Side-chain changes in a nanobody against a thioester dehydrase

A phenylalanine, set between a histidine and a proline on a loop, is the landmark of this site on a thioester dehydrase from Alteromonadales. The binder is a nanobody, and residues are numbered sequentially along each chain rather than by an antibody scheme. All the structures and binding effects here come from computation, not measurement.

Target sequence: MTDLVKTEPEIMAVTAIEHGVRLILKVPEDLDYFQGHFPGAPILAGVVQLDWAMRLASEYLLKAPFHHIQLQVLKFQVVITPGMTLTLDFQHGQGNKFSFIYRSNKGVHASGRVVYER

Starting nanobody: EVQLVESGGGLVQPGRSLTLSCAASGFSIIFFILGWYRQAPGKQRELVAAIDLDGTYYADSVKGRFTISRDNAKNSIYLQMNSLRPEDTALYYCAADYPLRPRLVYWGQGTQVTVSS

This is the structural model for those sequences.
């Protein structure tokens, strides 16, 4: 079994926004996700960004477990690197949908829409 | 049963091209970090190229010559190797890495690439 010990963002703040919630996240420099991804160029993998978004949406937006059935309009733009401070915005959509957007002072890092079931 | 099966290796002359293929079964590749690794005799295994949801990575020794790609519908990944050099000679492995909990890493058995005059 691989030793994944340090795997979480640091949550700095949680704030209500129109139809959703905003989280301020710090990306710890020592996340185990940076090991080997990639040599000389540590980048938070897109699948980790999705995992964080799903778990944080469950906890802070939906306040309930959910099961995603489709990812729509998924974009990865500016890479996320160790030590960044990010804003992660969640907003409810119509029906069983929500959107997420990661931002920083460097621009948009990632965004998508999630279609889900309870 | 989870499997990764490489194909497309062989003996080629310097300057020529090869395409490696890797067919995955027993799981969907979509959320995995997918990579090609190589190991030459007497050397450690090294990452050559990787592809995931947010882009591609290439080792400096292969940038501009190798291209990784994926076909989600065929559950397959590829490595296009152009302008091959003798130092590219190695056993090439396909790998799939689900880096979350539980961490899953799958390896193929490898396909030999030999670049020789």
């Amino acid at each position: 079994m691989t030793d994944l010990v340090k795997t979480e963002p640091e949550i700095m703040a949680v704030t209500a926004i129109e139809h959703g919630v905003r989280l301020i996240l710090k990306v710890p420099e020592d996340l185990d996700y940076f090991q080997g991804h990639f040599p000389g160029a540590p980048i938070l993998a897109g699948v980790v960004q999705l995992d964080w978004a799903m778990r944080l949406a469950s906890e802070y937006l939906l306040k309930a477990p959910f099961h995603h059935i489709q990812l729509q309009v998924l974009k990865f733009q500016v890479v996320i690197t160790p030590g960044m401070t990010l804003t992660l915005d969640f907003q409810h959509g119509q029906g069983n949908k929500f959107s997420f957007i990661y931002r920083s002072n460097k621009g948009v890092h990632a965004s998508g829409r999630v279609v889900y079931e309870r | 049963e989870v499997q990764l099966v490489e194909s497309g290796g062989g003996l080629v002359q310097p300057g020529r091209s090869l395409t490696l293929s890797c067919a995955a079964s027993g799981f969907s590749i979509i959320f995995f970090i997918l990579g090609w690794y190589r190991q030459a005799p007497g050397k450690q295994r090294e990452l050559v190229a990787a592809i995931d949801l947010d882009g591609t990575y290439y080792a400096d020794s292969v940038k501009g010559r190798f291209t990784i790609s994926r076909d989600n519908a065929k559950n397959s990944i590829y490595l296009q190797m152009n302008s091959l050099r003798p130092e590219d000679t190695a056993l090439y492995y396909c790998a799939a890495d689900y880096p979350l909990r539980p961490r899953l890493v799958y390896w193929g058995q490898g396909t030999q690439v030999t670049v020789s005059s």

That phenylalanine is target F38, and at the start the binder meets it with framework L47 and with A50 and Y57 of CDR2. Next door, target H37 touches binder I33 and hydrogen-bonds to binder D52, while binder L53 and D54 lie against target F76. Binder F31 in CDR1 and P99 and L100 in CDR3 rest on the target helix that carries V47, V48, L50 and D51. Each round makes a change to the best design so far, called the parent.

1. Variant Y57N is predicted to be a poorer binder than the parent. The tyrosine in CDR2 lies across target F38 and P39, whereas the asparagine reaches only F38. A small polar amide is probably an inadequate cover for these two nonpolar rings, and the tyrosine stays.

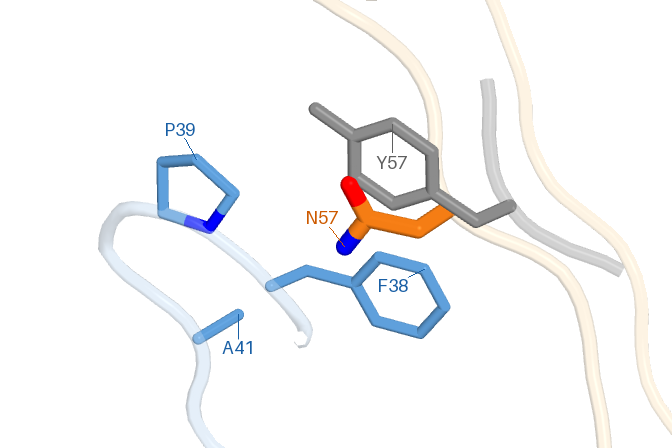
Y57N beside target F38, P39 and A41, with the old side chain in gray, the new one in orange and target residues in blue. The close-ups each come from a single predicted structure, whose polar contacts are dashed; some don't hold up in repeat predictions, and the text doesn't count them.

2. In the A50L variant, the binder's modelled hold on the target is far weaker. The alanine sits directly against target F38, and with leucine there is no reliable placement of the binder from which to read contacts. The likely explanation is that the space beside the ring fits a methyl group and little more. Alanine is kept.

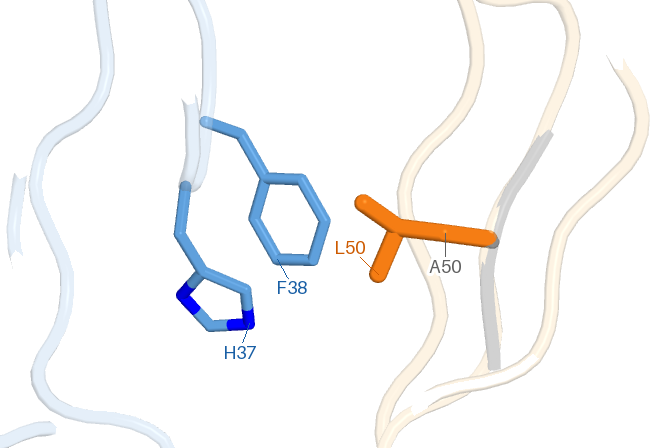
A50L laid onto the parent's pose, with target H37 and F38.

3. I33Y in the binder, compared with the parent, produces looser predicted binding. This CDR1 position touches target H37 and A45 with either side chain, but nearby binder F31 leaves target L71 and picks up V47. The larger ring may be accommodated only by shifting how CDR1 sits, and the change is dropped.

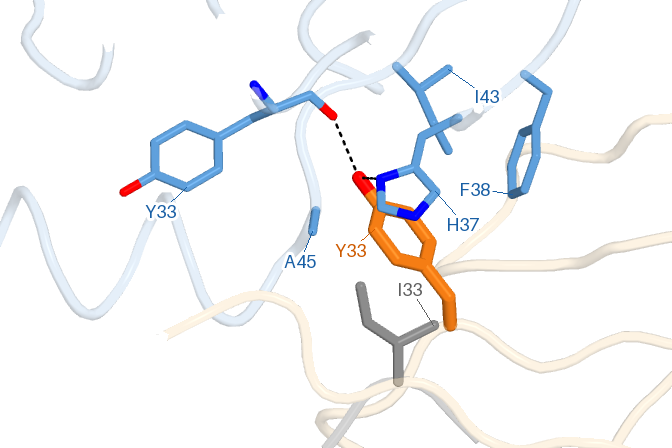
Binder change I33Y among target Y33, H37, F38, I43 and A45.

4. Next is D52F, and computed affinity for the target is much worse. The CDR2 aspartate hydrogen-bonds to target H37, which a phenylalanine side chain cannot do. The variant has no dependable modelled complex, so we cannot separate the loss of that polar partner from the cost of added bulk. The parent keeps D52.

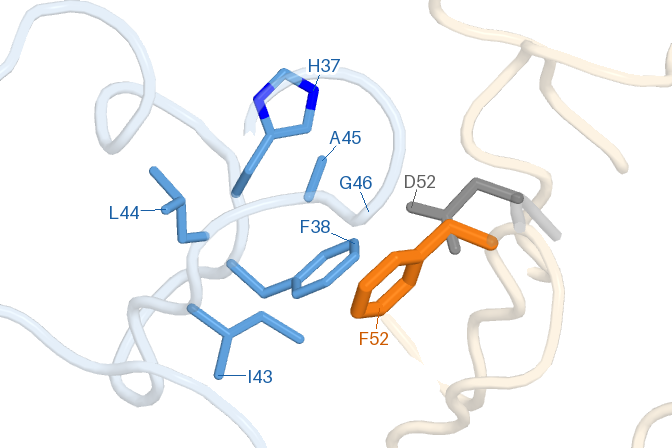
D52F with target H37, F38 and the stretch from I43 to G46.

5. The model suggests that L100P leaves affinity higher than before. The leucine in CDR3 contacts target Y33, V48 and D51; proline keeps the last two and adds V47, while binder P99 takes over the contact with Y33. Further along, binder R101 loses its packing and hydrogen bond with target L4, and the backbone of binder R103 gains a bond to target D3. Proline restricts the backbone, so it may hold CDR3 in a shape that suits the helix. This variant becomes the parent.

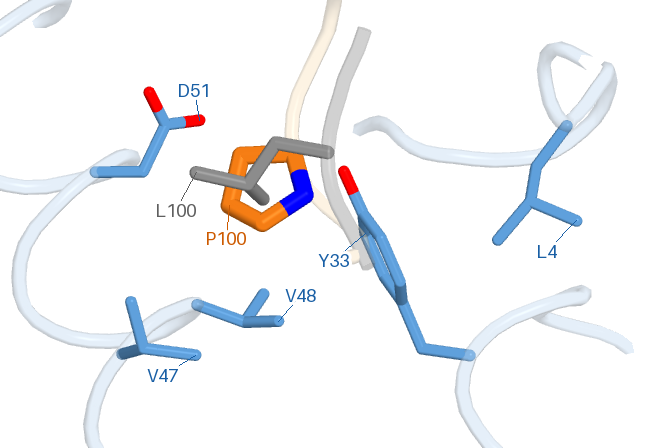
L100P with target L4, Y33, V47, V48 and D51.

6. In predicted binding, the Y57F variant is improved. The ring still covers target F38 and P39 without its hydroxyl. Elsewhere, binder R101 regains its hydrogen bond to the target L4 backbone, and binder D54 loses one to the target G46 backbone. Taken with Y57N, this suggests that the nonpolar ring is the useful part here, although the local contacts do not explain the gain. F57 is carried forward.

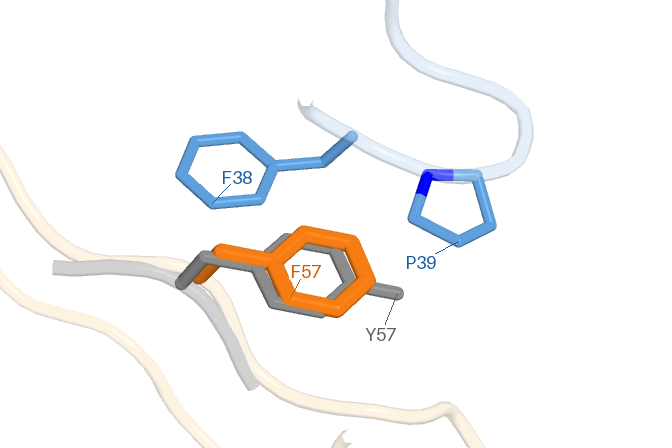
Y57F against target F38 and P39.

7. Variant D54Q behaves in the model as an improved binder. Where the aspartate simply rests on target F76, glutamine keeps that contact, reaches V79, and hydrogen-bonds to Q49 and the backbone of Q77. Binder R101 also gains a hydrogen bond to target T7. The extra methylene and a neutral amide that can both donate and accept bonds plausibly suit this mix of greasy side chains and polar groups. Q54 joins the parent.

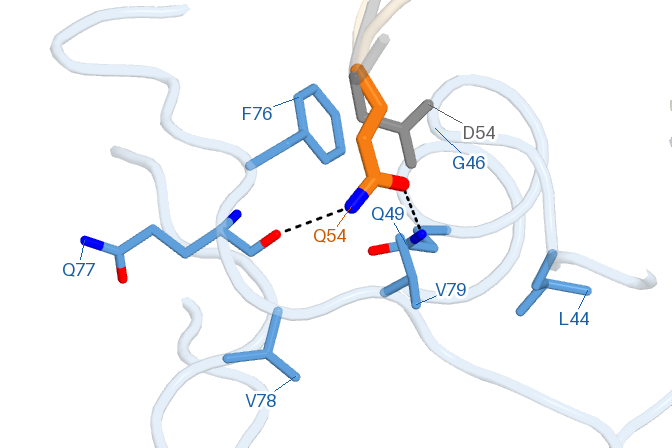
D54Q with target Q49, F76, Q77 and V79 among the surrounding residues.

8. With P99G, the binder's hold on the target is expected to be much weaker. The CDR3 proline leans on target Y33, while glycine only grazes L4, Y33, V47 and V48. Binder I33, D52 and L53 pick up contacts around target G46 and V47, but binder Y98 loses V47, and R101 and R103 lose target D3. Glycine probably both removes a packing surface and slackens the loop, so the proline remains.

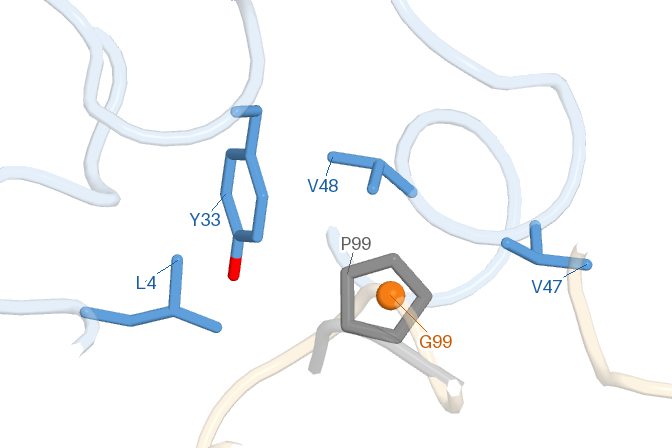
P99G near target L4, Y33, V47 and V48.

9. Set against the parent, P102W gives far looser computed binding. This CDR3 proline only brushes target D3, and tryptophan finds no lasting contact. The difference shows at binder R101, which gives up target D3, L4 and T7 for a salt bridge with D51 and a place against the like-charged R55. P102 seems to matter by positioning its neighbour, and it is retained.

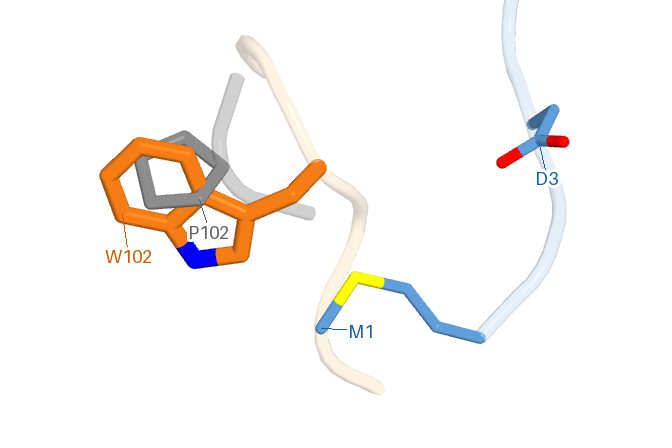
P102W with target M1 and D3.

10. This round tests P100M, and predicted affinity falls sharply. Methionine keeps the proline's contacts with target V47, V48 and D51 and adds Y33. However, binder P99 moves from target Y33 to V47, and binder R101 loses target D3 and T7. New contacts from binder I33 to target F38 and binder L53 to target G46 evidently do not compensate. As with leucine, a flexible chain may support the loop less well than proline, which stays.

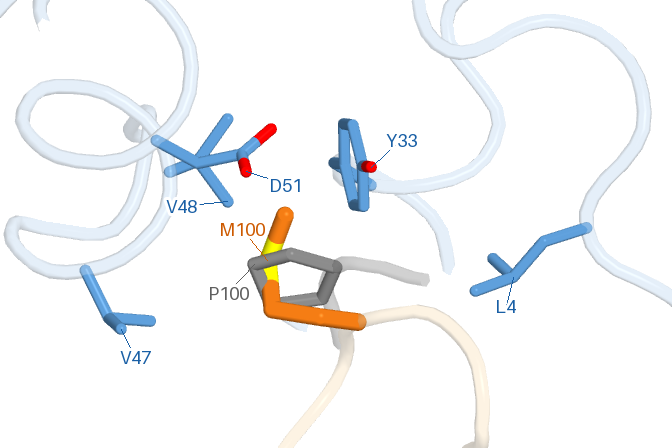
P100M among target L4, Y33, V47, V48 and D51.

11. The model suggests that F31I leaves affinity about where it was. The CDR1 phenylalanine touches target L50 on the helix and L71 on a strand, and the shorter isoleucine settles on V47 instead. One hydrophobic contact appears to stand in for another. With no clear gain, the parent keeps F31.

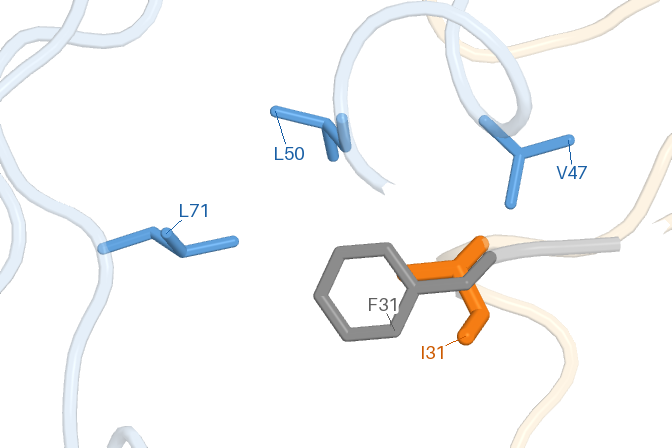
F31I with target V47, L50 and L71.

12. As for modelled binding, the A50Y variant is severely impaired. Tyrosine maintains the contact with target F38 and even hydrogen-bonds to H37, but binder I33 loses both target H37 and A45. Binder Q54 also trades its bond to target Q49 for one to the G46 backbone. Together with A50L, this points to a tight space where a large side chain disturbs its neighbours. Alanine stays.

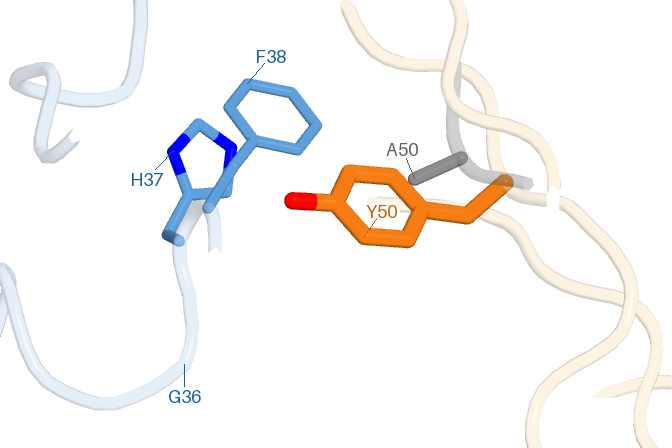
A50Y beside target G36, H37 and F38.

13. Variant P100Y is predicted to be a badly compromised binder. The proline fits against target V47, V48 and D51, but the tyrosine variant cannot be placed with confidence, so its contacts are unknown. Extra bulk and lost backbone restraint are both plausible causes, in keeping with leucine and methionine here. The change is set aside.

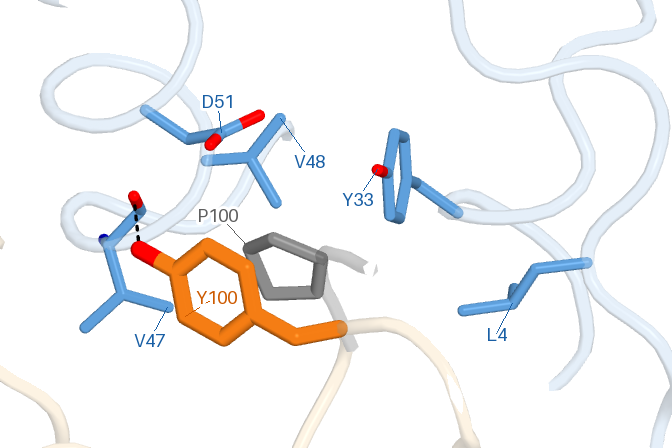
P100Y with target L4, Y33, V47, V48 and D51.

14. In the L53I variant, the computed hold on the target is essentially unchanged. The parent's leucine touches target F76, and isoleucine adds G46 and L50. Next to it, binder Q54 lets go of target V79 and the Q77 backbone in favor of G46 and the L44 backbone. These gains and losses in CDR2 seem to cancel, and leucine is kept.

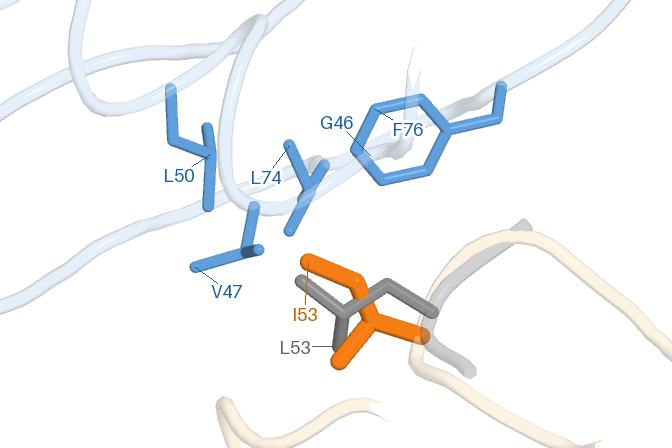
L53I among target G46, V47, L50, L74 and F76.

15. P99M, compared with the parent, produces much looser predicted binding. Methionine retains target Y33 and extends to H37 and V48, and binder R101 now leans on target T7. Yet R101 and R103 both lose target D3, just as they do with P99G. Since a smaller and a longer residue share this loss, the proline's effect on loop shape probably counts for more than added contact. P99 remains.

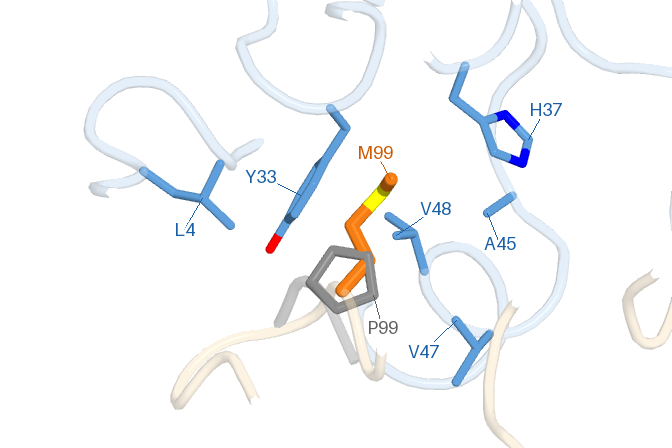
P99M with target Y33, H37 and V48 among the nearby residues.

16. The change here is Q54F, and expected affinity is far lower. Phenylalanine spreads along the target loop from F76 through V79, but its side chain cannot make the glutamine's hydrogen bonds to Q49 and the Q77 backbone. However greasy this patch looks, its polar groups apparently need a partner. The parent keeps glutamine.

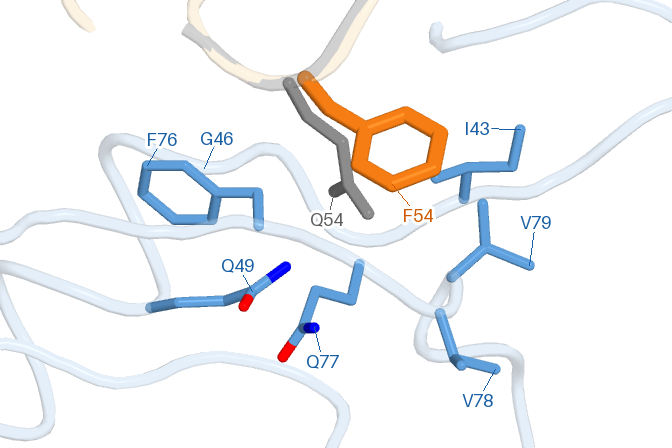
Q54F with target I43, G46, Q49 and the loop from F76 to V79.

17. The model puts affinity after F31Y at about the parent's level. Tyrosine contacts target L50 and L71 just as phenylalanine does. Meanwhile, binder Q54 exchanges its bond to the target Q77 backbone for one to the L44 backbone and loses V79. The added hydroxyl seems to be tolerated without benefit, and F31 stays.

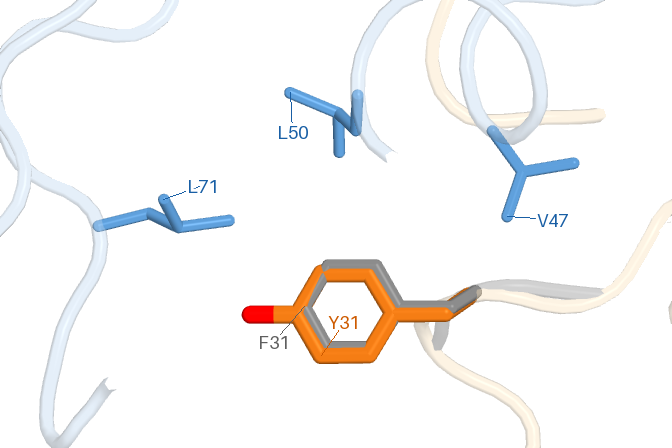
F31Y beside target V47, L50 and L71.

The best design overall carries L100P, Y57F and D54Q. It is predicted to bind far better than the start, and its interface is modelled with confidence.

Final nanobody: EVQLVESGGGLVQPGRSLTLSCAASGFSIIFFILGWYRQAPGKQRELVAAIDLQGTFYADSVKGRFTISRDNAKNSIYLQMNSLRPEDTALYYCAADYPPRPRLVYWGQGTQVTVSS

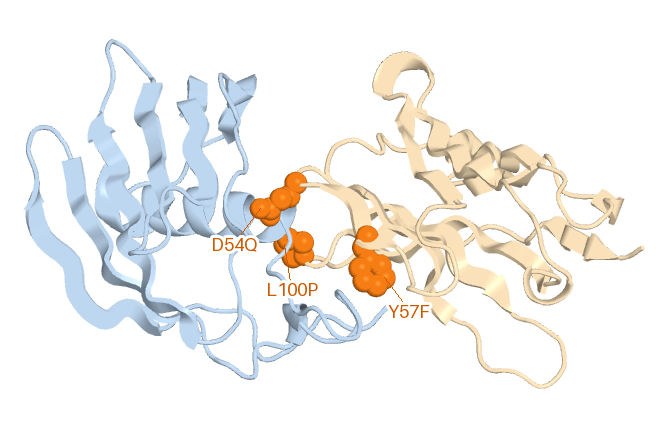
The whole final complex, with the target in pale blue, the binder in pale orange and the side chains that differ from the start as orange spheres.

At the target's H37, F38 and P39 loop, the predictions favor a close, mostly nonpolar fit: phenylalanine at binder position 57, a small alanine at 50 alongside L47, and isoleucine rather than tyrosine at 33. Aspartate is preferred to phenylalanine at binder 52, although its starting bond to H37 is not evident in the final complex. Around target F76 and Q49, they favor leucine or isoleucine at binder 53 and, at 54, a glutamine that can both pack and hydrogen-bond. Binder position 31 is more forgiving, accepting phenylalanine, isoleucine or tyrosine about equally.

Against the target helix and target Y33, the predictions favor prolines at binder 99 and 100, with P102 apparently helping to keep R101 on the target's N-terminal segment. The things to avoid are bulk at binder 50, a small polar residue in place of the ring at 57, a nonpolar ring at 52 or 54, and replacement of the CDR3 prolines, even by a side chain that touches more of the target.